The target is thioredoxin from an unclassified Streptomyces: MSTVRAITDDDFEEAVRSADRPVLVDFWAPWCGPCRAMGPILDAMAQAHEGRIDIVKVNLDESPQAAQRHGVSSIPALLLFSRGEVVTTLVGARPRTMIESAIADYL

The starting binder is a nanobody (VHH), numbered sequentially along its chain: EVQLVESGGGLVQAGGSLRLSCAASGSISGIFIMGWYRQAPGKQRVVVASILSDGTITYSNSVKGRFTISRDNAKNTVYLQMNSLKPEDTAVYYCWLVDSYYRIYWGQGTQVTVSS

Modelled complex:
């Protein structure tokens, strides 16, 4: 069963560069209610799109570096990486259909 | 625009103390959390301590018992009292803040150097 994998600043670059597939990164924190509401949505997406994209999450309380480096100025934020480069940014909690529409070209 | 101004860094001998301050100014919608992270030379940034608006405090294990975070809500200021400093505490210390709309602000950093 595919699930959203937790990553840290230590393995961030390998996670976004090493895959042949796009990587959707969820920047979140435990104290952020809207961030927690996105969890089940992203879990369902990880299952539905297994083999097409990777979905990972970065906890800002533990790993602030990637968020700062990539200009994340609010959470929740979803950044889609393709071959190590950000190709789509979504800020704020969003319904699954809006997320999938925004990343459709990479599915 | 929100500005974060850190102060209190400097050079100190091992076993000494420093107190960092970070004042937030500008049009702030409310402060949900304030905190500190640090970046040692050649290392990644790591969280040091945070304090939520309800008073909930979190410390990293490496500083627990030596550092104390506090905030002055009237001044929109967070403090980090650093006692029993060790050379491994040498780093640039960054203030950060999240407002009530979950917008994130990072400070420019203040250097702390602990000599042996």

Nothing here has been tested at the bench: all structures and all effects on binding are a model's predictions.

## Variant 1: Val98

What happens when the binder's valine 98, in the CDR3 loop, is mutated to aspartate?

Prediction: The variant comes out behind the starting sequence, which remains our working design. The mutation replaces a small hydrophobic side chain with a negatively charged one. The model cannot place either binder on the target with confidence, so there are no reliable contacts to explain the difference.

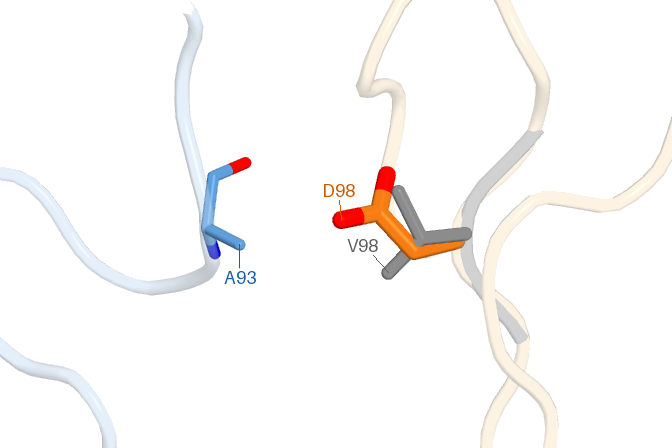
Valine 98 to aspartate near target Ala93, with the old binder laid onto the new pose, the old side chain in gray, the new one in orange and the target in blue. Dashes in these pictures mark polar contacts in a single prediction; only those that persist from model to model count as bonds in the text.

## Variant 2: Val98

How does the binder fare with valine 98 to tyrosine?

Prediction: This mutation is predicted to destabilize the complex. Tyrosine offers a broad aromatic surface but needs much more room than valine. The binding mode stays uncertain, so we cannot tell whether crowding is the cause.

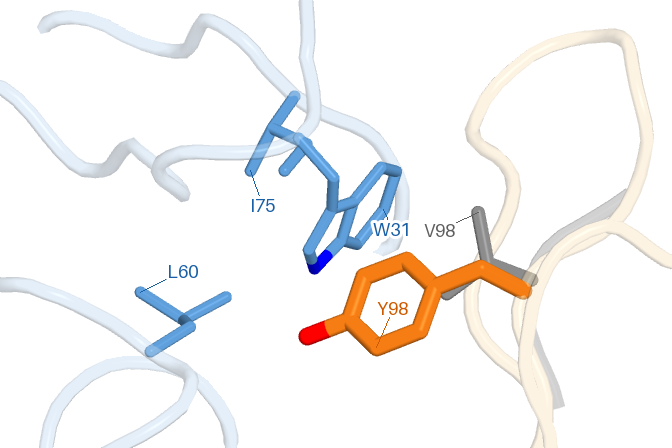
Valine 98 to tyrosine, with target Trp31, Leu60 and Ile75.

## Variant 3: Tyr102

Further along CDR3, what does tyrosine 102 to histidine do?

Prediction: Histidine comes out behind. It keeps an aromatic ring, though a smaller and more polar one. Without a dependable pose, the loss cannot be traced to any target residue.

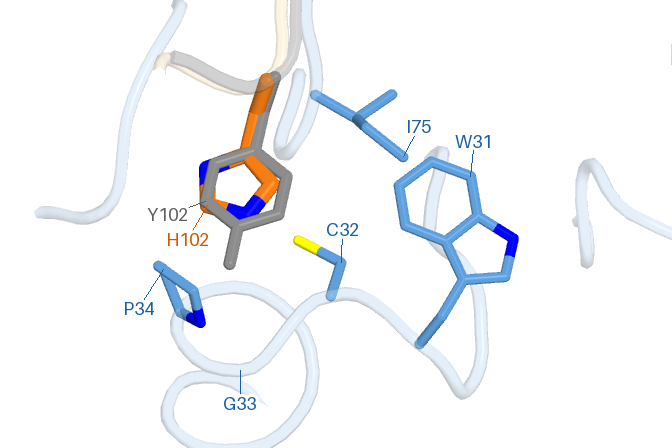
Tyrosine 102 to histidine, beside target Trp31, Cys32, Pro34 and Ile75.

## Variant 4: Leu52 and Tyr102

What if leucine 52 to isoleucine, in CDR2, is paired with tyrosine 102 to valine?

Prediction: The pair is predicted to destabilize the complex. The first mutation only moves a branch in the side chain, while the second removes a whole ring. Docking remains unresolved, and their effects cannot be separated.

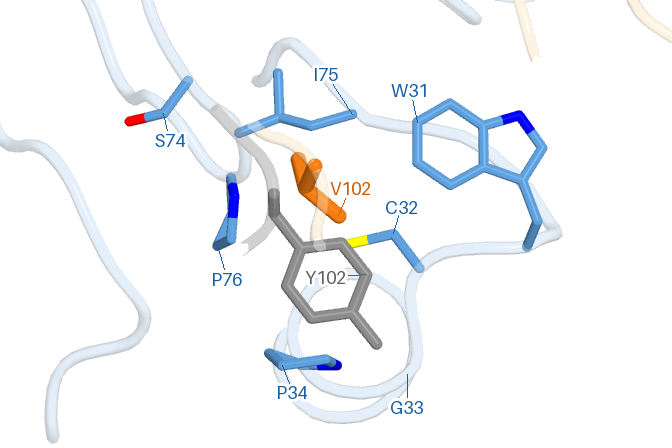
Tyrosine 102 to valine, with target Trp31, Pro34, Ser74 and Ile75.

## Variant 5: Trp96

What is the effect of tryptophan 96 to tyrosine, near the start of CDR3?

Prediction: The variant falls behind the working design. Both residues are aromatic, but tyrosine has one ring where tryptophan has two. No trustworthy interface shows whether that surface is missed.

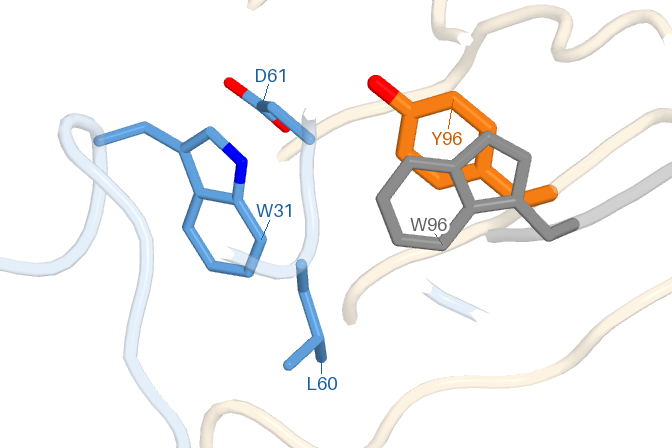
Tryptophan 96 to tyrosine, near target Trp31, Leu60 and Asp61.

## Variant 6: Ile104

How does isoleucine 104 to aspartate, late in CDR3, affect the complex?

Prediction: It is predicted to destabilize it. Aspartate is costly to shield from water unless it finds a polar partner, but the placement is too doubtful to say whether that applies here.

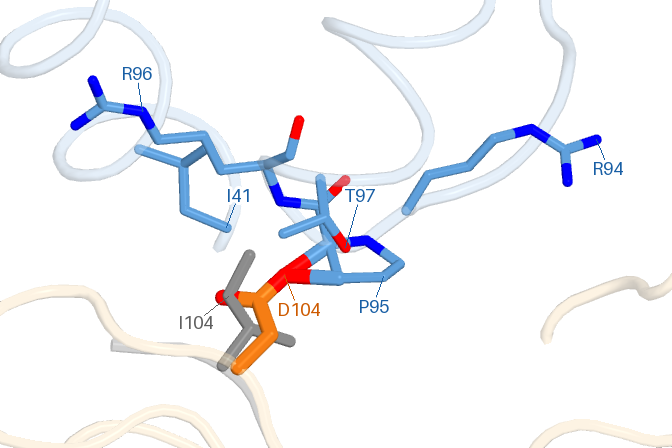
Isoleucine 104 to aspartate, with the old binder laid onto the new pose, near target Ile41, Arg94, Pro95 and Arg96.

## Variant 7: Ile33 and Tyr102

What comes of combining isoleucine 33 to serine, in CDR1, with tyrosine 102 to isoleucine?

Prediction: Together they come out behind. Both mutations shrink a side chain, leaving less surface available for packing. Either could be responsible, and the model still settles on no clear binding mode.

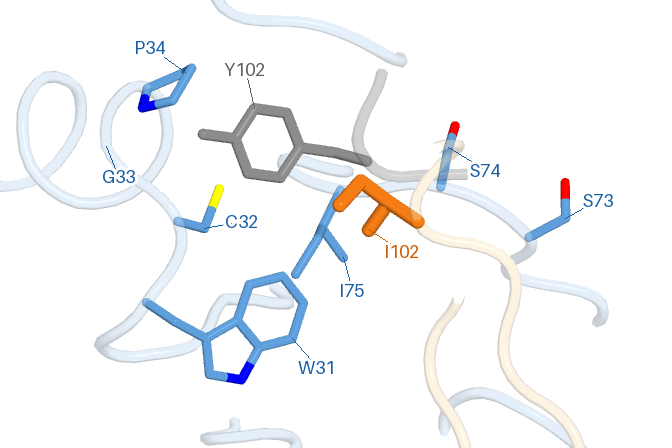
Tyrosine 102 to isoleucine, with target Trp31, Pro34, Ser74 and Ile75.

## Variant 8: Tyr102 and Arg103

What about two neighboring CDR3 mutations, tyrosine 102 to threonine and arginine 103 to glutamine?

Prediction: This combination is predicted to destabilize the complex. The loop gives up an aromatic ring and a positive charge at once. With its position on the target unknown, neither loss can be singled out.

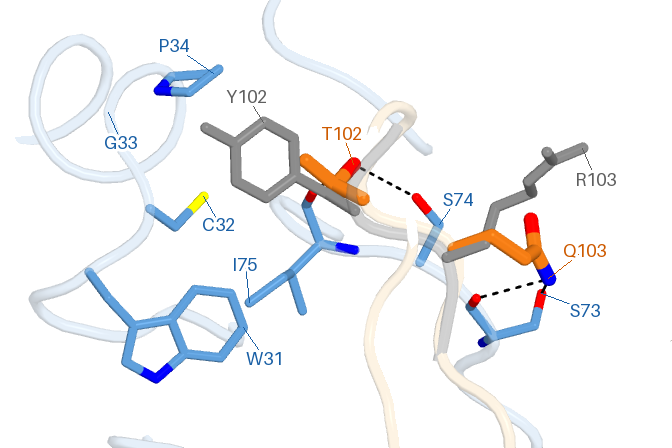
Tyrosine 102 to threonine and arginine 103 to glutamine, near target Trp31, Pro34 and Ile75.

## Variant 9: Ile33

What does isoleucine 33 to glutamine do on its own?

Prediction: It comes out about level, and we keep the starting sequence. Glutamine is longer and more flexible than isoleucine, with a polar tip. The pose is unreliable with either residue.

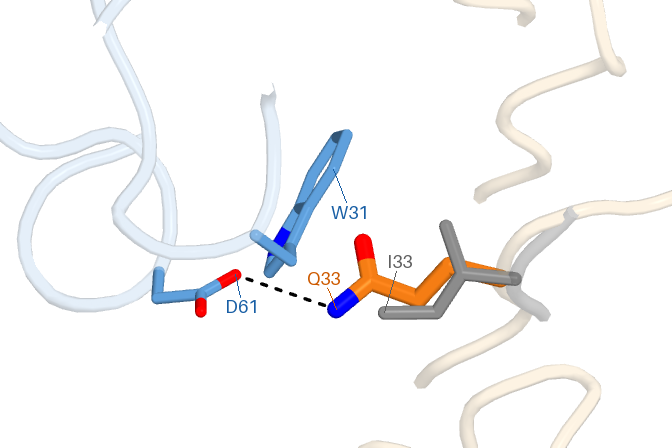
Isoleucine 33 to glutamine, with target Trp31 and Asp61.

## Variant 10: Tyr102

How does tyrosine 102 to leucine compare with the working design?

Prediction: Leucine lands behind. There are still no firm contacts to read, but every replacement at 102 so far has been smaller than tyrosine and has lost ground, alone or in a pair. Size or ring surface may matter here.

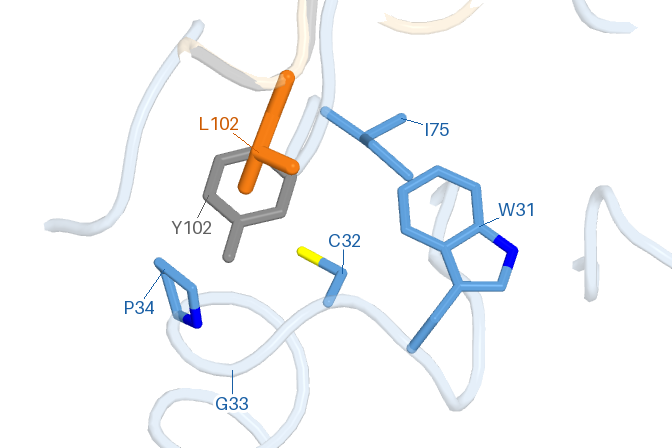
Tyrosine 102 to leucine, beside target Trp31, Cys32, Pro34 and Ile75.

## Variant 11: Ile57 and Ile104

What happens with isoleucine 57 to alanine in CDR2, plus isoleucine 104 to phenylalanine in CDR3?

Prediction: The double mutant comes out behind. One hydrophobic side chain is trimmed and the other grows into a flat ring. The modelled complex is too uncertain to show which matters.

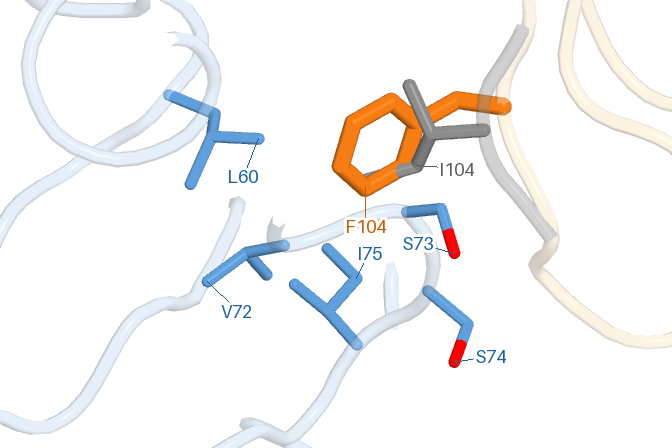
Isoleucine 104 to phenylalanine, with target Leu60, Val72, Ser73, Ser74 and Ile75.

## Variant 12: Trp96

What follows from tryptophan 96 to isoleucine?

Prediction: A destabilized complex is expected. Isoleucine keeps the position hydrophobic but, like tyrosine, is smaller than tryptophan. That may be the common thread, though no credible pose backs it up.

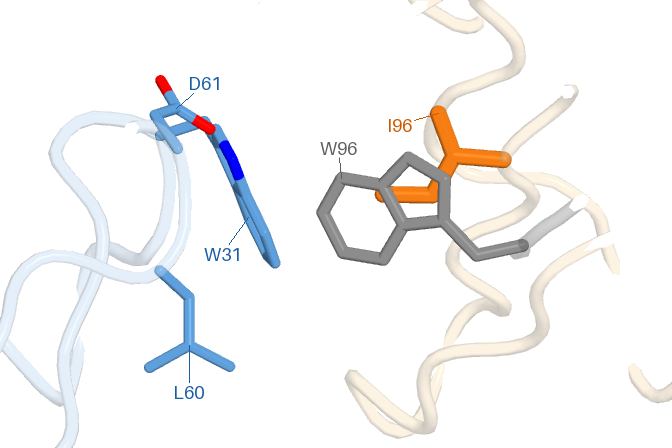
Tryptophan 96 to isoleucine, near target Trp31, Leu60 and Asp61.

## Variant 13: Ile33

Back in CDR1, what does isoleucine 33 to methionine do?

Prediction: It comes out ahead and becomes the working design. For the first time the model docks the binder with confidence, and Met33 rests against the target's Trp31.

Methionine is unbranched and flexible, and its sulfur interacts favorably with aromatic rings, so it may fit against this tryptophan better than the stiffer isoleucine. Glutamine has similar reach and made little difference, which suggests that the nonpolar end matters too.

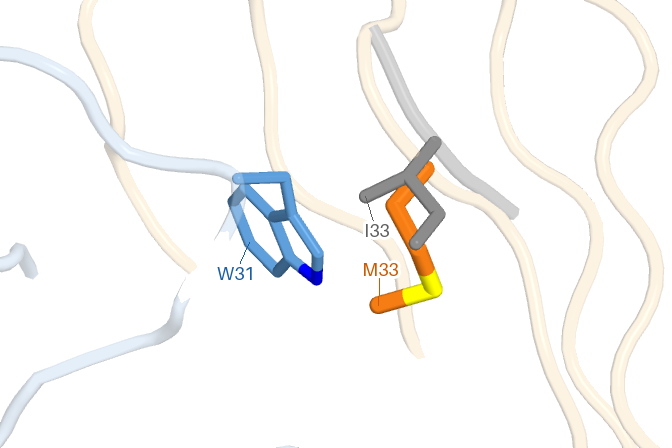
Isoleucine 33 to methionine, next to target Trp31.

## Variant 14: Tyr102

With Met33 in place, what is the effect of tyrosine 102 to tryptophan?

Prediction: The mutation is predicted to stabilize the complex, and it joins Met33 in the working design. The binder's Tyr102 lay against the target's Trp31, Cys32, Pro34 and Ile75, with a hydrogen bond between its backbone and that of Ile75. Trp102 keeps all of these contacts.

Since the partners are unchanged, the gain probably comes from a larger ring system covering this mostly nonpolar patch more fully. That reading fits the earlier setbacks with smaller residues.

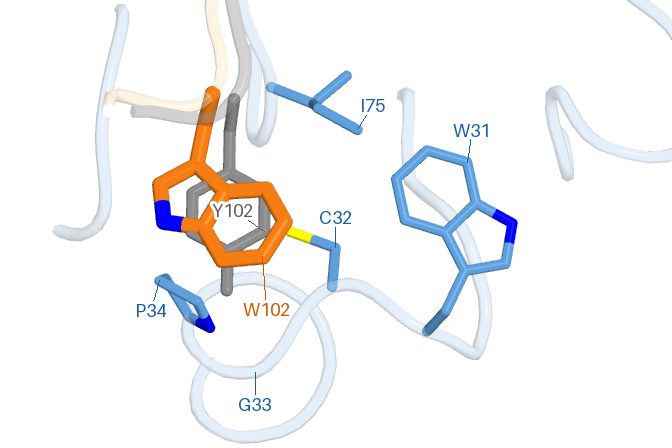
Tyrosine 102 to tryptophan, with target Trp31, Cys32, Gly33, Pro34 and Ile75.

## Variant 15: Ile104

How does the working design respond to isoleucine 104 to threonine?

Prediction: It comes out far behind. The binder's Ile104 nestles against the target's Ser73, Ser74 and Ile75 and forms a backbone-to-backbone hydrogen bond with Ser73. With threonine, the model no longer knows where to put the binder.

Threonine has the same backbone groups but is smaller and more polar, so isoleucine's packing may be what holds that bond in position. Aspartate also lost ground here, as did phenylalanine in a pair, consistent with a preference for a medium-sized aliphatic residue.

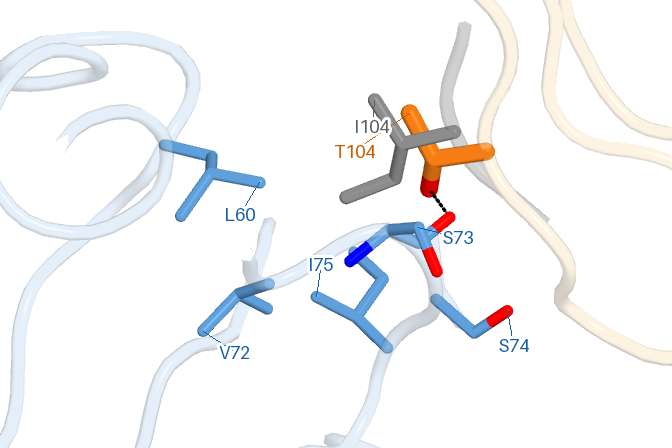
Isoleucine 104 to threonine, with target Leu60, Val72, Ser73, Ser74 and Ile75.

## Variant 16: Trp96

What does tryptophan 96 to methionine do to the complex?

Prediction: It is predicted to destabilize it, so Trp96 stays. The binder's Trp96 sits against the target's Leu60, whereas Met96 only grazes the target's Trp31.

Other contacts shift too. The binder's Tyr37 trades its hydrogen bond to target Gln68 for one to Asp61, which it also leans on, and the binder's Gln39 gains a hydrogen bond to target Gln65. Meanwhile, CDR3 loses the packing of Trp102 on target Ile75 and of Ile104 on target Ser73. The bulky tryptophan seems to help seat the whole binder, and the new polar contacts apparently do not make up for it.

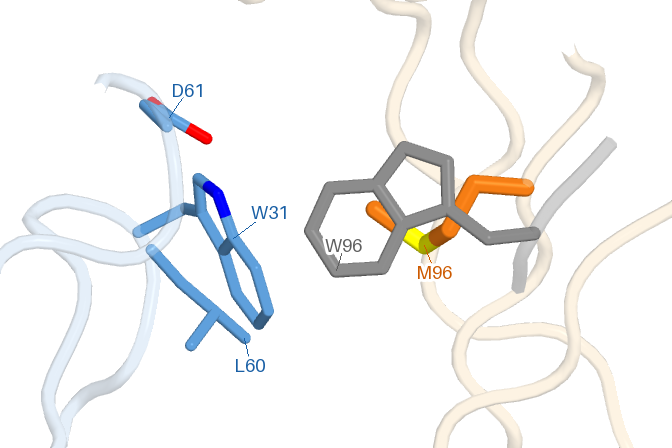
Tryptophan 96 to methionine, near target Trp31, Leu60 and Asp61.

## Variant 17: Phe32 and Trp102

What if phenylalanine 32 to tryptophan, in CDR1, accompanies tryptophan 102 to histidine?

Prediction: The pair is predicted to destabilize the complex severely. In the working design, the binder's Phe32 touches the target's Trp31, and Trp102 spans target Trp31, Cys32, Pro34 and Ile75. After the mutations, no well-defined pose remains.

Histidine is a plausible culprit, since it offers much less nonpolar surface and already fell behind tyrosine. The larger ring at 32 was never tried alone, however, and may contribute.

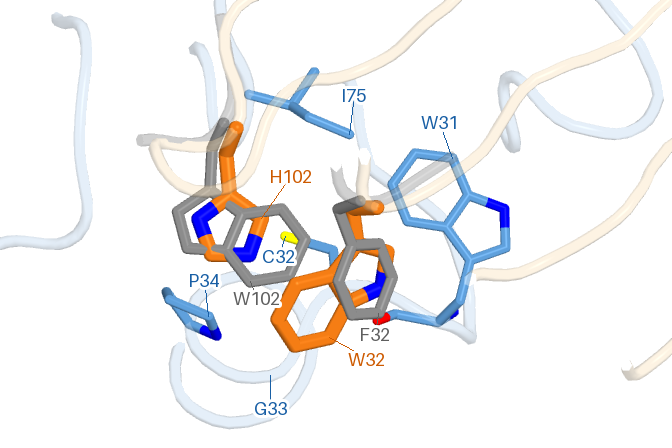
Tryptophan 102 to histidine and phenylalanine 32 to tryptophan, with target Trp31, Cys32, Pro34 and Ile75.

## Variant 18: Phe32 and Tyr101

How do phenylalanine 32 to isoleucine and, in CDR3, tyrosine 101 to asparagine fare together?

Prediction: They come out ahead, and both enter the working design. The binder's Ile32 packs against target Trp31 just as Phe32 did, so this contact does not require a ring. Position 101 has no consistent partner on the target before or after. In the framework, the binder's Tyr37 picks up a contact with target Pro64.

That new contact hints at a small adjustment in how the binder sits, but it does not tell us which mutation earns the gain.

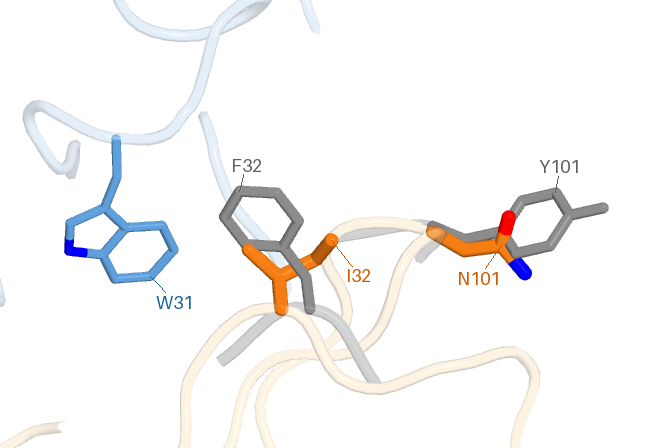
Phenylalanine 32 to isoleucine and tyrosine 101 to asparagine, with target Trp31.

## Variant 19: Trp96

What is the result of tryptophan 96 to phenylalanine?

Prediction: Phenylalanine comes out far behind, and the working design is unchanged. The binder's Trp96 was packed against target Leu60, and with Phe96 the whole binding mode becomes uncertain.

Tyrosine, isoleucine, methionine and phenylalanine have now all fallen short here. Being aromatic or hydrophobic is apparently not enough, and the position seems to need tryptophan's particular size and shape.

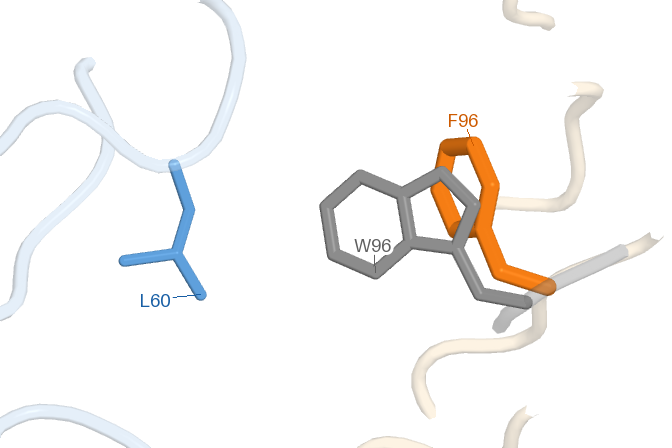
Tryptophan 96 to phenylalanine, next to target Leu60.

## What this target wants

The best design overall is variant 18: EVQLVESGGGLVQAGGSLRLSCAASGSISGIIMMGWYRQAPGKQRVVVASILSDGTITYSNSVKGRFTISRDNAKNTVYLQMNSLKPEDTAVYYCWLVDSNWRIYWGQGTQVTVSS

It carries four mutations: phenylalanine 32 to isoleucine, isoleucine 33 to methionine, tyrosine 101 to asparagine and tyrosine 102 to tryptophan. It comes out far ahead of the starting nanobody in the prediction, and its interface is modelled with confidence.

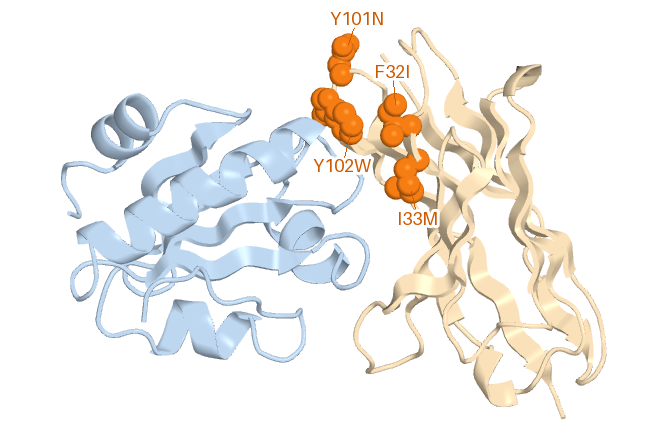
The final complex, with the target in pale blue, the binder in pale orange and the side chains that differ from the start as orange spheres.

The predictions favor a hydrophobic cluster around the target's Trp31, supplied by the binder's Ile32, Met33, Leu52, Val98 and Trp102. Flexible, nonpolar methionine is the best residue tried at 33. At 102 the preference is for a large aromatic, with tryptophan also reaching target Cys32, Pro34 and Ile75.

Along the target's loop from Ser73 to Ile75, the modelled binder makes backbone hydrogen bonds from positions 102 and 104, with isoleucine favored at 104. Against target Leu60, tryptophan at 96 beats every alternative tried.

The binder's framework completes the interface. Tyr37 and Val47 meet target Pro64, and Val47 also touches Glu62. Gln44 lies against target Gln65, while Arg45 hydrogen-bonds to Gln65 through its backbone and also to Gln68. Trp106 covers target Pro64, Ala67 and Gln68 and hydrogen-bonds to the backbone of Val72. None of these framework positions was mutated, so their preferences are untested.

The predictions argue against smaller residues at 96 or 102, polar or charged ones at 104 and, on weaker evidence, aspartate or tyrosine at 98.